The target was a Knr4/Smi1-like domain-containing protein from Bacillales.

Target sequence: MVNEVIKNAKEMIQRSGTSTRISTVGEINDLNEKLDIKLPEWLIELMTTVEVCDSELIVPLDEEDEEAQLRIQFLNPQCMIEECSLYVPGCAVHKNGYICIGLEIGIGNPYAINIHEGNNPPVYLLNHEYGEETEMIIENKLTVVKKLSDLFLVATIKK

Starting minibinder sequence: MTDEEARDFVERIFRENGPDFFPTKKDWRLEKVLSATVDGDNIDASIEYTYKDKDGEIVTASAAGRIFLRDDLIEDFIVRPKKKN

Predicted complex (target, then binder):
């Protein structure tokens, strides 16, 4: 049975006509070690089999307004390590199971998933304005999509 | 472009747009560019900035930034505020 996240991510690559690179097994091992976590298998499969590493995703929000869109820099494993250890707000919620998988172009608020929320989890936007205040970050997170696969369903890769 | 030119671009972007990246920070001010390095069509930067907290005290903080260039013009950027310590 094919995970819908991976299916939709591959279809996103195909319809976009451009792609970046996959993550290596070595990069995944480094991520697990540096963050002292075990990434779920679906996320490892996504990152090592679909060329999303360092890609810019364009997610339309309104059919009638082409400028109404999200612009997301999908992270490479080293950047995920950094967001979850060196930068706010990711460093303050990493121990709660959140991992930053993308960054908002411009302001840099991270898009995150929680590794304990299944194999097609919601995607959240976290707010760096709360600094390291863990409870405030979690309480004020915005649910962007209820299923990660829905993000890939509509997104394209820029360039 | 040179690293010196990149440093000038970084300073300009944050001096002109810094408050927009930190809309709740009062009296946001770029203090200095800590580093700027050209990486292909991108600039990897680090900055130091200040703002006033709710008690009126000046807080010093830092952030990393990535600036995306197109034809030597600034197309986009990403701001990454650093944790304290």
């Amino acid at each position: 049975m094919v995970n819908e996240v991976i299916k939709n991510a591959k279809e996103m690559i195909q319809r976009s006509g451009t792609s970046t690179r996959i993550s290596t097994v070595g990069e995944i091992n480094d991520l697990n070690e540096k963050l002292d976590i075990k990434l779920p298998e679906w996320l490892i499969e996504l990152m090592t089999t679909v060329e999303v590493c360092d890609s810019e995703l364009i997610v339309p929000l309104d059919e009638e307004d082409e400028e109404a869109q999200l612009r997301i820099q999908f992270l490479n494993p080293q950047c995920m390590i950094e967001e979850c250890s060196l930068y706010v707000p990711g460093c303050a919620v990493h121990k709660n199971g959140y991992i930053c998988i993308g960054l908002e172009i411009g302001i840099g608020n991270p898009y995150a998933i929680n590794i304990h929320e299944g194999n097609n989890p919601p995607v959240y936007l976290l707010n760096h304005e709360y600094g390291e205040e863990t409870e405030m970050i979690i309480e004020n997170k915005l649910t962007v999509v209820k299923k990660l696969s829905d993000l890939f369903l509509v997104a394209t890769i820029k360039k | 472009m040179t690293d010196e030119e990149a440093r000038d671009f970084v300073e300009r972007i944050f001096r002109e747009n810094g408050p927009d990246f930190f809309p709740t920070k009062k009296d946001w001010r770029l203090e200095k560019v800590l580093s700027a390095t050209v990486d292909g069509d991108n600039i990897d930067a680090s900055i130091e900035y200040t703002y006033k907290d709710k008690d009126g005290e000046i807080v010093t903080a830092s952030a990393a930034g990535r600036i995306f260039l197109r034809d030597d013009l600034i197309e986009d950027f990403i701001v990454r505020p650093k944790k304290k310590n």

All structures and outcomes here were computed, by predicting each complex and assessing its interface, and none was measured.

The first variant, p.Phe77Ile, left predicted binding about unchanged and was not kept. In the binder's fourth strand, isoleucine lost the ring's packing against target Gly106 but retained the backbone hydrogen bond to it, suggesting that the backbone mattered more here.

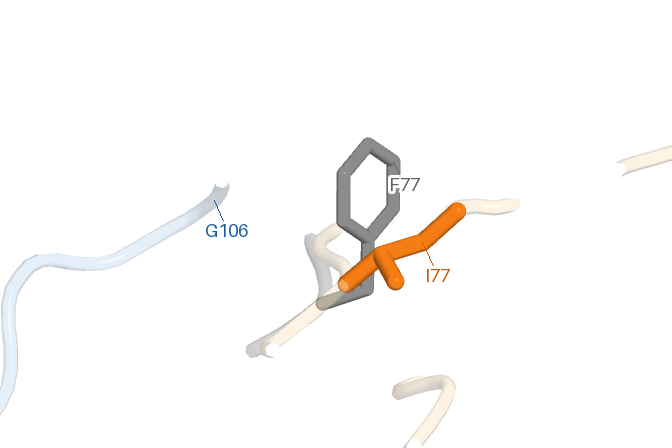
The p.Phe77Ile substitution beside target Gly106, with the old side chain gray, the new one orange and target residues blue. Each close-up shows one of several predicted models, with close polar atoms joined by dashes; the text counts only contacts that most of the models share.

Combining p.Thr24Ser, p.Phe68Tyr, p.Asp76Trp and p.Lys82Arg gave a far poorer predicted binder than the starting design. In the binder's loops, Thr24 had hydrogen-bonded to target Glu129, Asp76 had formed a salt bridge with target Arg71, and Lys82 had rested on target Tyr87; Phe68 had no steady contact. The variant could not be placed reliably, so the cause remained open.

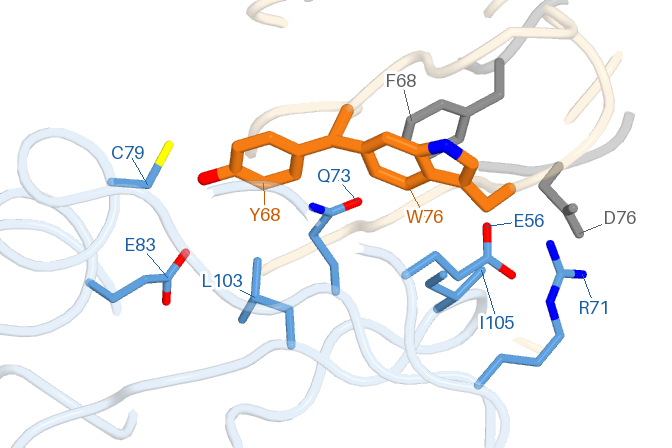
The p.Asp76Trp and p.Phe68Tyr substitutions, with target residues including Glu56, Arg71 and Ile105.

Together, p.Lys25Leu, p.Glu75Gln, p.Ile78Ser and p.Lys83Gln were predicted to destabilize the complex greatly. They removed the charge that paired binder Glu75 with target Lys158, the hydrophobic side chain lying on target Gln73 and Ile105, and the lysine that engaged target Ser85, Leu86 and Cys91. Binder Lys25 had only grazed target Glu129. No dependable arrangement emerged to separate these effects.

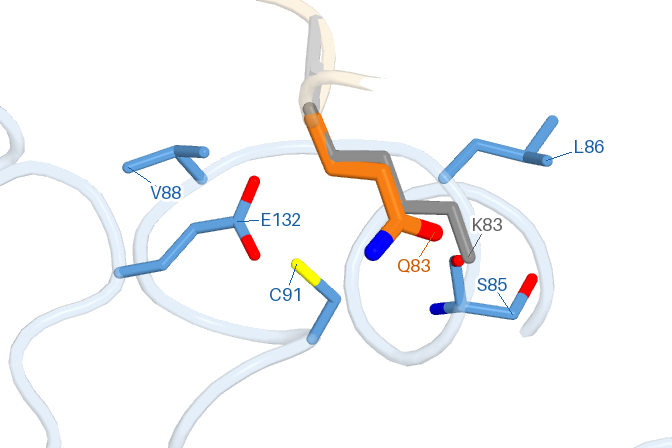
The p.Lys83Gln substitution with target Ser85, Leu86, Val88, Cys91 and Glu132.

On its own, p.Lys83Glu was expected to hurt binding. The lysine, in the binder's terminal loop, had hydrogen-bonded to the backbones of target Ser85 and Leu86 and packed against Leu86 and Cys91. Glutamate lost all of this and merely brushed target Val88 and Glu132. Its side chain cannot donate a hydrogen bond to a carbonyl, and the nearby acid may have repelled it.

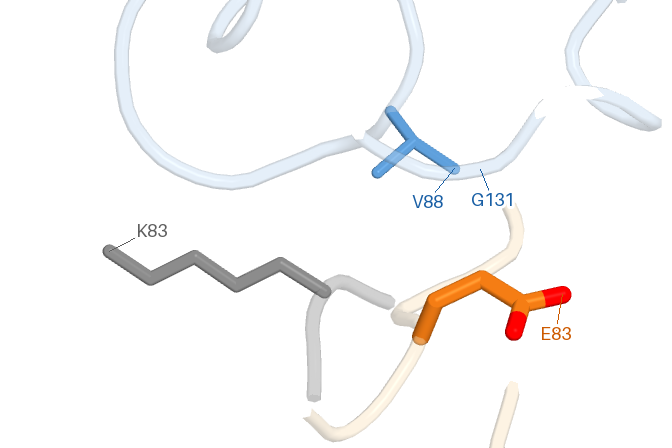
The p.Lys83Glu substitution near target Val88 and Gly131, with the old binder laid onto the new pose.

With p.Pro23His, predicted binding became much poorer. This binder loop proline had packed against target Glu129, and the variant's position on the target was uncertain. Proline's rigid ring may have held the loop in shape.

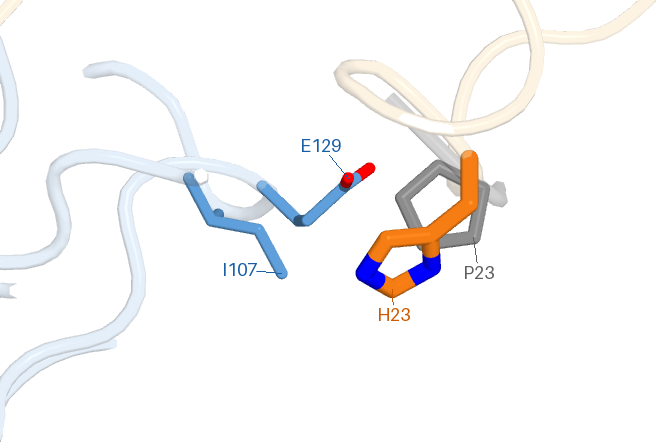
The p.Pro23His substitution near target Ile107 and Glu129, laid onto the earlier design's pose.

Tested alone, p.Lys83Gln made a poorer predicted binder. Glutamine preserved the backbone bond to target Leu86 and the packing on Leu86 and Cys91, but lost the bond to Ser85. As with glutamate, the loss of lysine's long reach and charged amine seemed the likely cost.

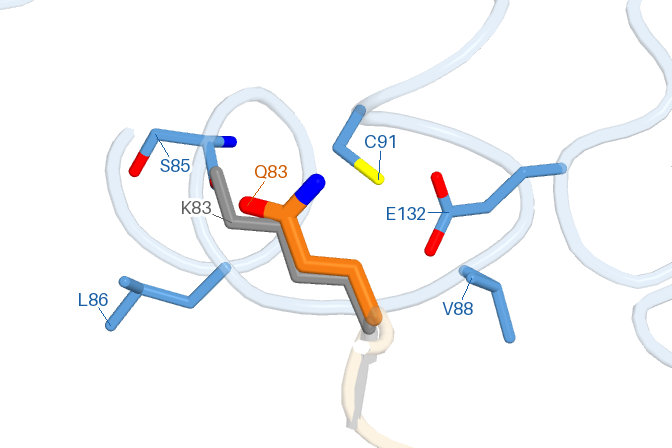
The p.Lys83Gln substitution beside target Ser85, Leu86 and Cys91.

The p.Asp76Gln variant was expected neither to help nor to hurt, and the starting design remained the best design so far. Glutamine still packed on target Ile105, but gave up both the salt bridge to target Arg71 and an unfavorable approach to target Glu56. The two changes may have cancelled.

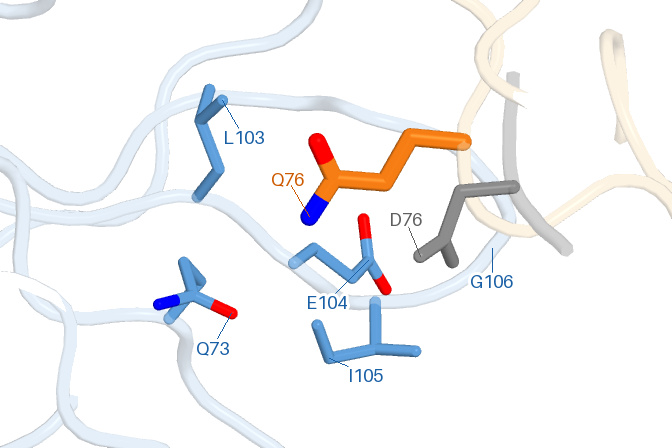
The p.Asp76Gln substitution near target Gln73, Leu103 and Ile105, with the old binder laid onto the new pose.

The substitution p.Pro81Met was predicted to stabilize the complex greatly and was carried forward. At the end of the binder's fourth strand, methionine kept the backbone bond to target Val88 and the packing on His128, though it no longer packed on Val88. Elsewhere, binder Lys25 gained a salt bridge to target Glu129, binder Phe22 shifted from target His128 to Glu129, and binder Asp20 reached target Ile107. Binder Ala64 and Asp76 lost their packing on target Tyr87 and Ile105, respectively. A more flexible residue may have let the neighboring loop settle against the target.

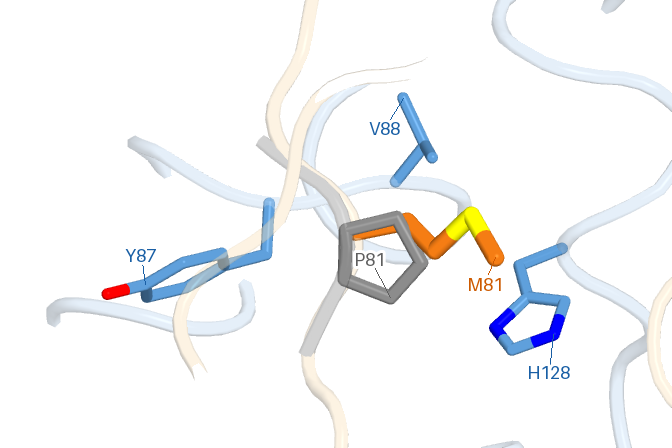
The p.Pro81Met substitution with target Tyr87, Val88 and His128.

On this background, p.Asp76Glu had no clear predicted effect and was not retained. The longer acid kept both the attraction to target Arg71 and the like-charge proximity to target Glu56.

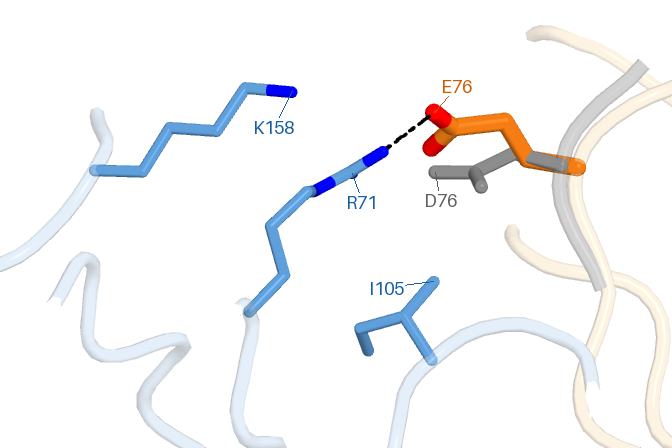
The p.Asp76Glu substitution with target Arg71, Ile105 and Lys158.

A variant carrying p.Pro23Leu, p.Asp76Gly, p.Val79Glu and p.Lys83Arg was expected to hurt binding severely. It yielded no trustworthy binding arrangement. Besides removing the salt bridge to target Arg71, it put a charge on a strand residue whose backbone paired with target Gly106. It also replaced binder Pro23 and Lys83, both already sensitive to substitution, so several causes were plausible.

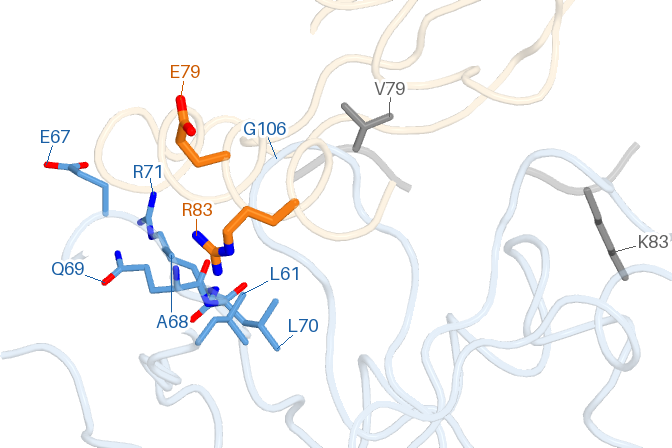
The p.Lys83Arg and p.Val79Glu substitutions, laid onto the earlier design's pose, with target residues including Leu70, Arg71 and Gly106.

Introducing p.Asn17Tyr produced a far poorer predicted binder. The asparagine, in the binder's first helix, had made only glancing contact with target Ile107, and the variant could not be positioned with confidence. So slight a contact did not explain the loss.

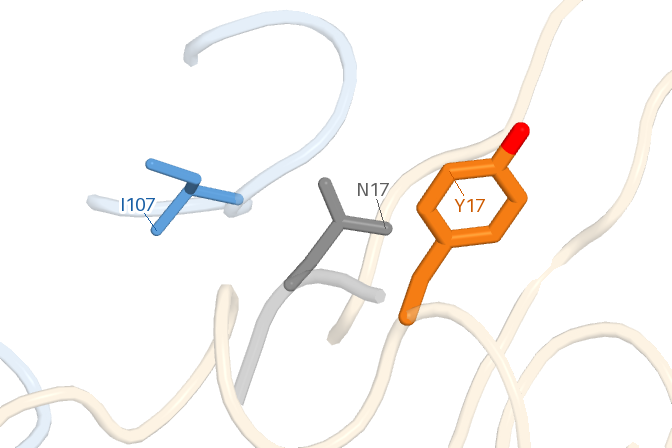
The p.Asn17Tyr substitution near target Ile107.

The combination of p.Phe21Ser, p.Thr24Asn, p.Arg70Ile and p.Phe77Trp was expected to help, and became the best design so far. Binder Ser21 exchanged packing on target Ile107 and His128 for hydrogen bonds to His128. Binder Asn24 kept threonine's contacts with target Glu129 and added a hydrogen bond to Tyr130. Binder Ile70 stayed on target Ile105, shedding arginine's like-charge approach to target Arg71 along with its salt bridge to Glu56 and hydrogen bond to Gln73. Binder Trp77 met target Gly106 as phenylalanine had, while binder Asp20 left target Ile107. Polar partners plausibly suited the target's His128–Tyr130 stretch, but no substitution was isolated.

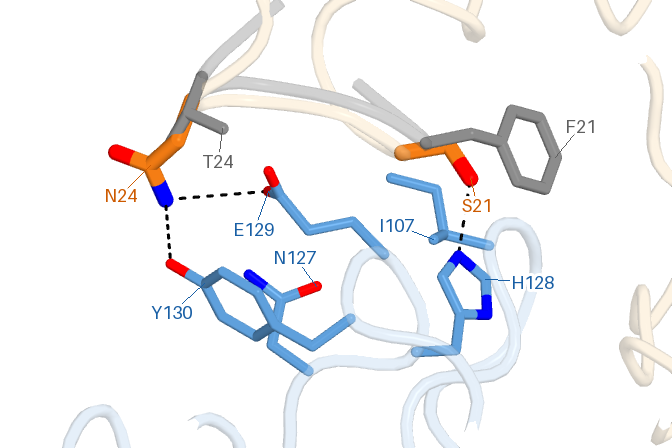
The p.Thr24Asn and p.Phe21Ser substitutions with target Ile107, His128, Glu129 and Tyr130.

Applied together, p.Trp77Phe, p.Val79Ile, p.Met81Phe and p.Lys82Ala were predicted to destabilize the complex markedly. The substituted residues kept their contacts with target Gly106, Val88, His128 and Tyr87, and binder Phe81 also reached target Ile107. Binder Ala64 and Asp76 regained their earlier packing, but binder Ser21 lost its bonds to target His128 and binder Phe22 left target Glu129. The ring at position 81 might have crowded these residues, though it was not tested alone.

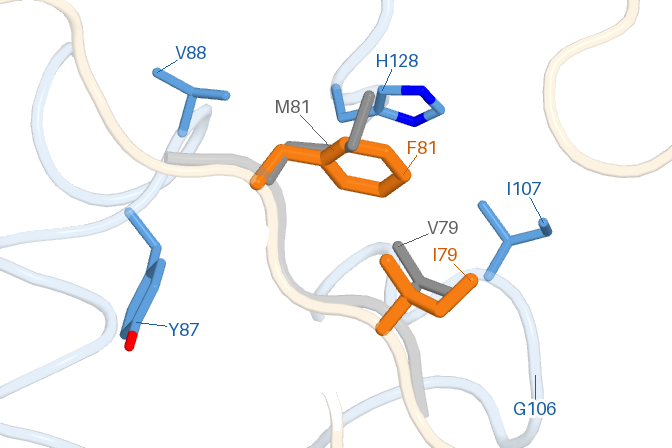
The p.Met81Phe and p.Val79Ile substitutions with target Val88, Gly106, Ile107 and His128.

Next, p.Pro23Arg gave a much poorer predicted binder. Despite its complementary charge, arginine only skimmed target Glu129, Asn127 and Leu142. Binder Ser21 lost its backbone bond to target His128 and binder Ile70 left target Ile105, although binder Arg80 gained packing on target Glu82. As with histidine, the result suggested that proline's shape mattered here.

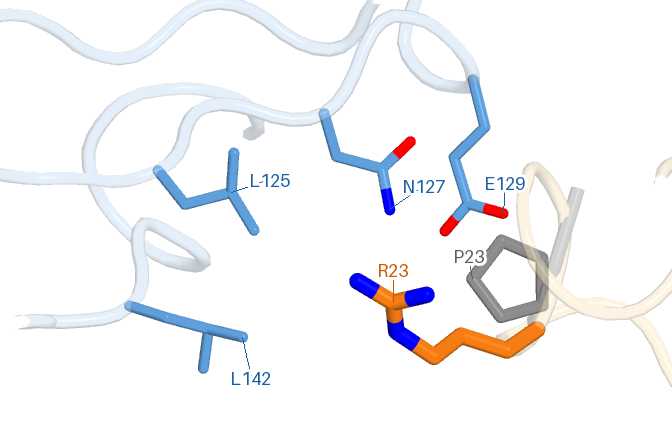
The p.Pro23Arg substitution with target Leu125, Asn127, Glu129 and Leu142.

The set p.Phe68Ile, p.Ile70Thr, p.Asp76Glu and p.Lys83Arg was expected to hurt considerably, and its placement was unreliable. Binder Phe68 had lightly touched target Tyr87, binder Ile70 had packed on target Ile105, and binder Asp76 had paired with target Arg71 and Lys158. Glutamate at 76 had been tolerated earlier, which pointed tentatively to the other changes, including the loss of Lys83 from its site by target Ser85 and Leu86.

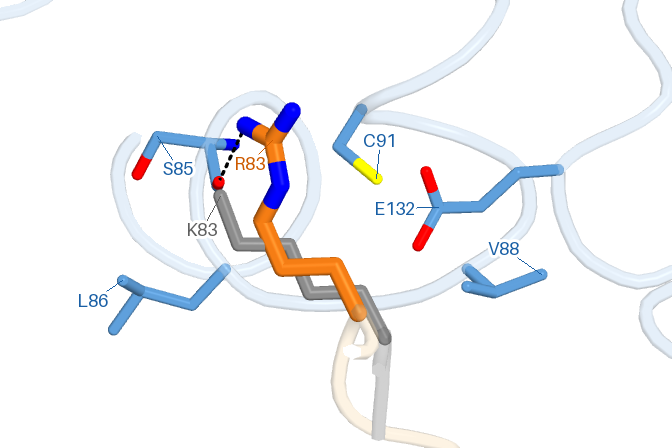
The p.Lys83Arg substitution with target Ser85, Leu86, Cys91 and Glu132.

With p.Asp3Asn, p.Asn24Thr, p.Trp77Tyr and p.Met81Phe, the complex was predicted to be far less stable. Binder position 3 had no steady contact either way, and Tyr77 kept the contacts with target Gly106. Binder Thr24 still packed on target Glu129 but lost the hydrogen bonds to it and Tyr130. Binder Phe81 again reached target Ile107, and binder Ala64 and Asp76 regained packing. Meanwhile, binder Ser21 lost a bond to target His128, and binder Phe22 and Pro23 left target Glu129. This echoed the other Phe81 variant without establishing the ring as the cause.

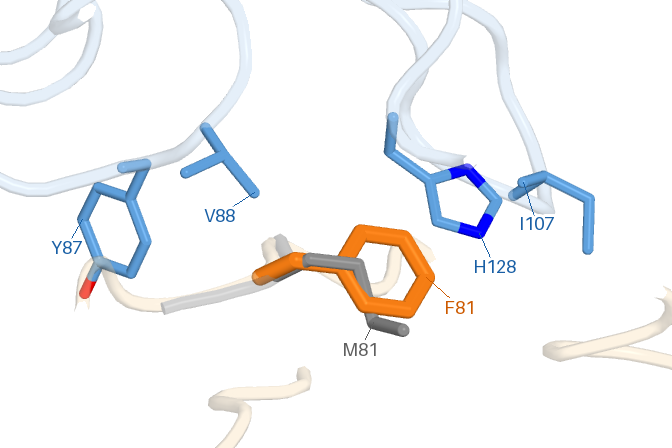
The p.Met81Phe substitution with target Tyr87, Val88, Ile107 and His128.

The best design overall carried p.Phe21Ser, p.Thr24Asn, p.Arg70Ile, p.Phe77Trp and p.Pro81Met. It was a far better predicted binder than the starting design, with a confidently modelled interface.

Final sequence: MTDEEARDFVERIFRENGPDSFPNKKDWRLEKVLSATVDGDNIDASIEYTYKDKDGEIVTASAAGRIFLIDDLIEDWIVRMKKKN

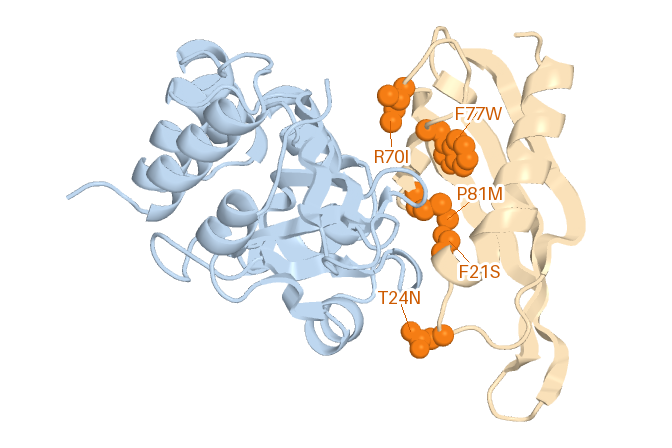
The final complex, with the target pale blue, the binder pale orange and the substituted side chains as orange spheres.

Overall, the predictions favored a binder strand whose backbone bonded to target Gly106 through positions 77 and 79, and to target Val88 through position 81, where flexible methionine outperformed proline. Binder Ile70 and Ile78 supplied hydrophobic packing on target Ile105, and binder Arg80 paired with target Glu82 and Glu83, though none was tested singly. Binder position 83 favored lysine for reaching the backbone of target Ser85. Against target His128–Tyr130, the predictions favored rigid Pro23, flanked in the best design by the small hydrogen-bonding Ser21 and Asn24 and the positive Lys25. Positions 76 and 77 tolerated some variation. The predictions argued against replacing Pro23 or Lys83, against tyrosine at 17 and, less certainly, against phenylalanine at 81.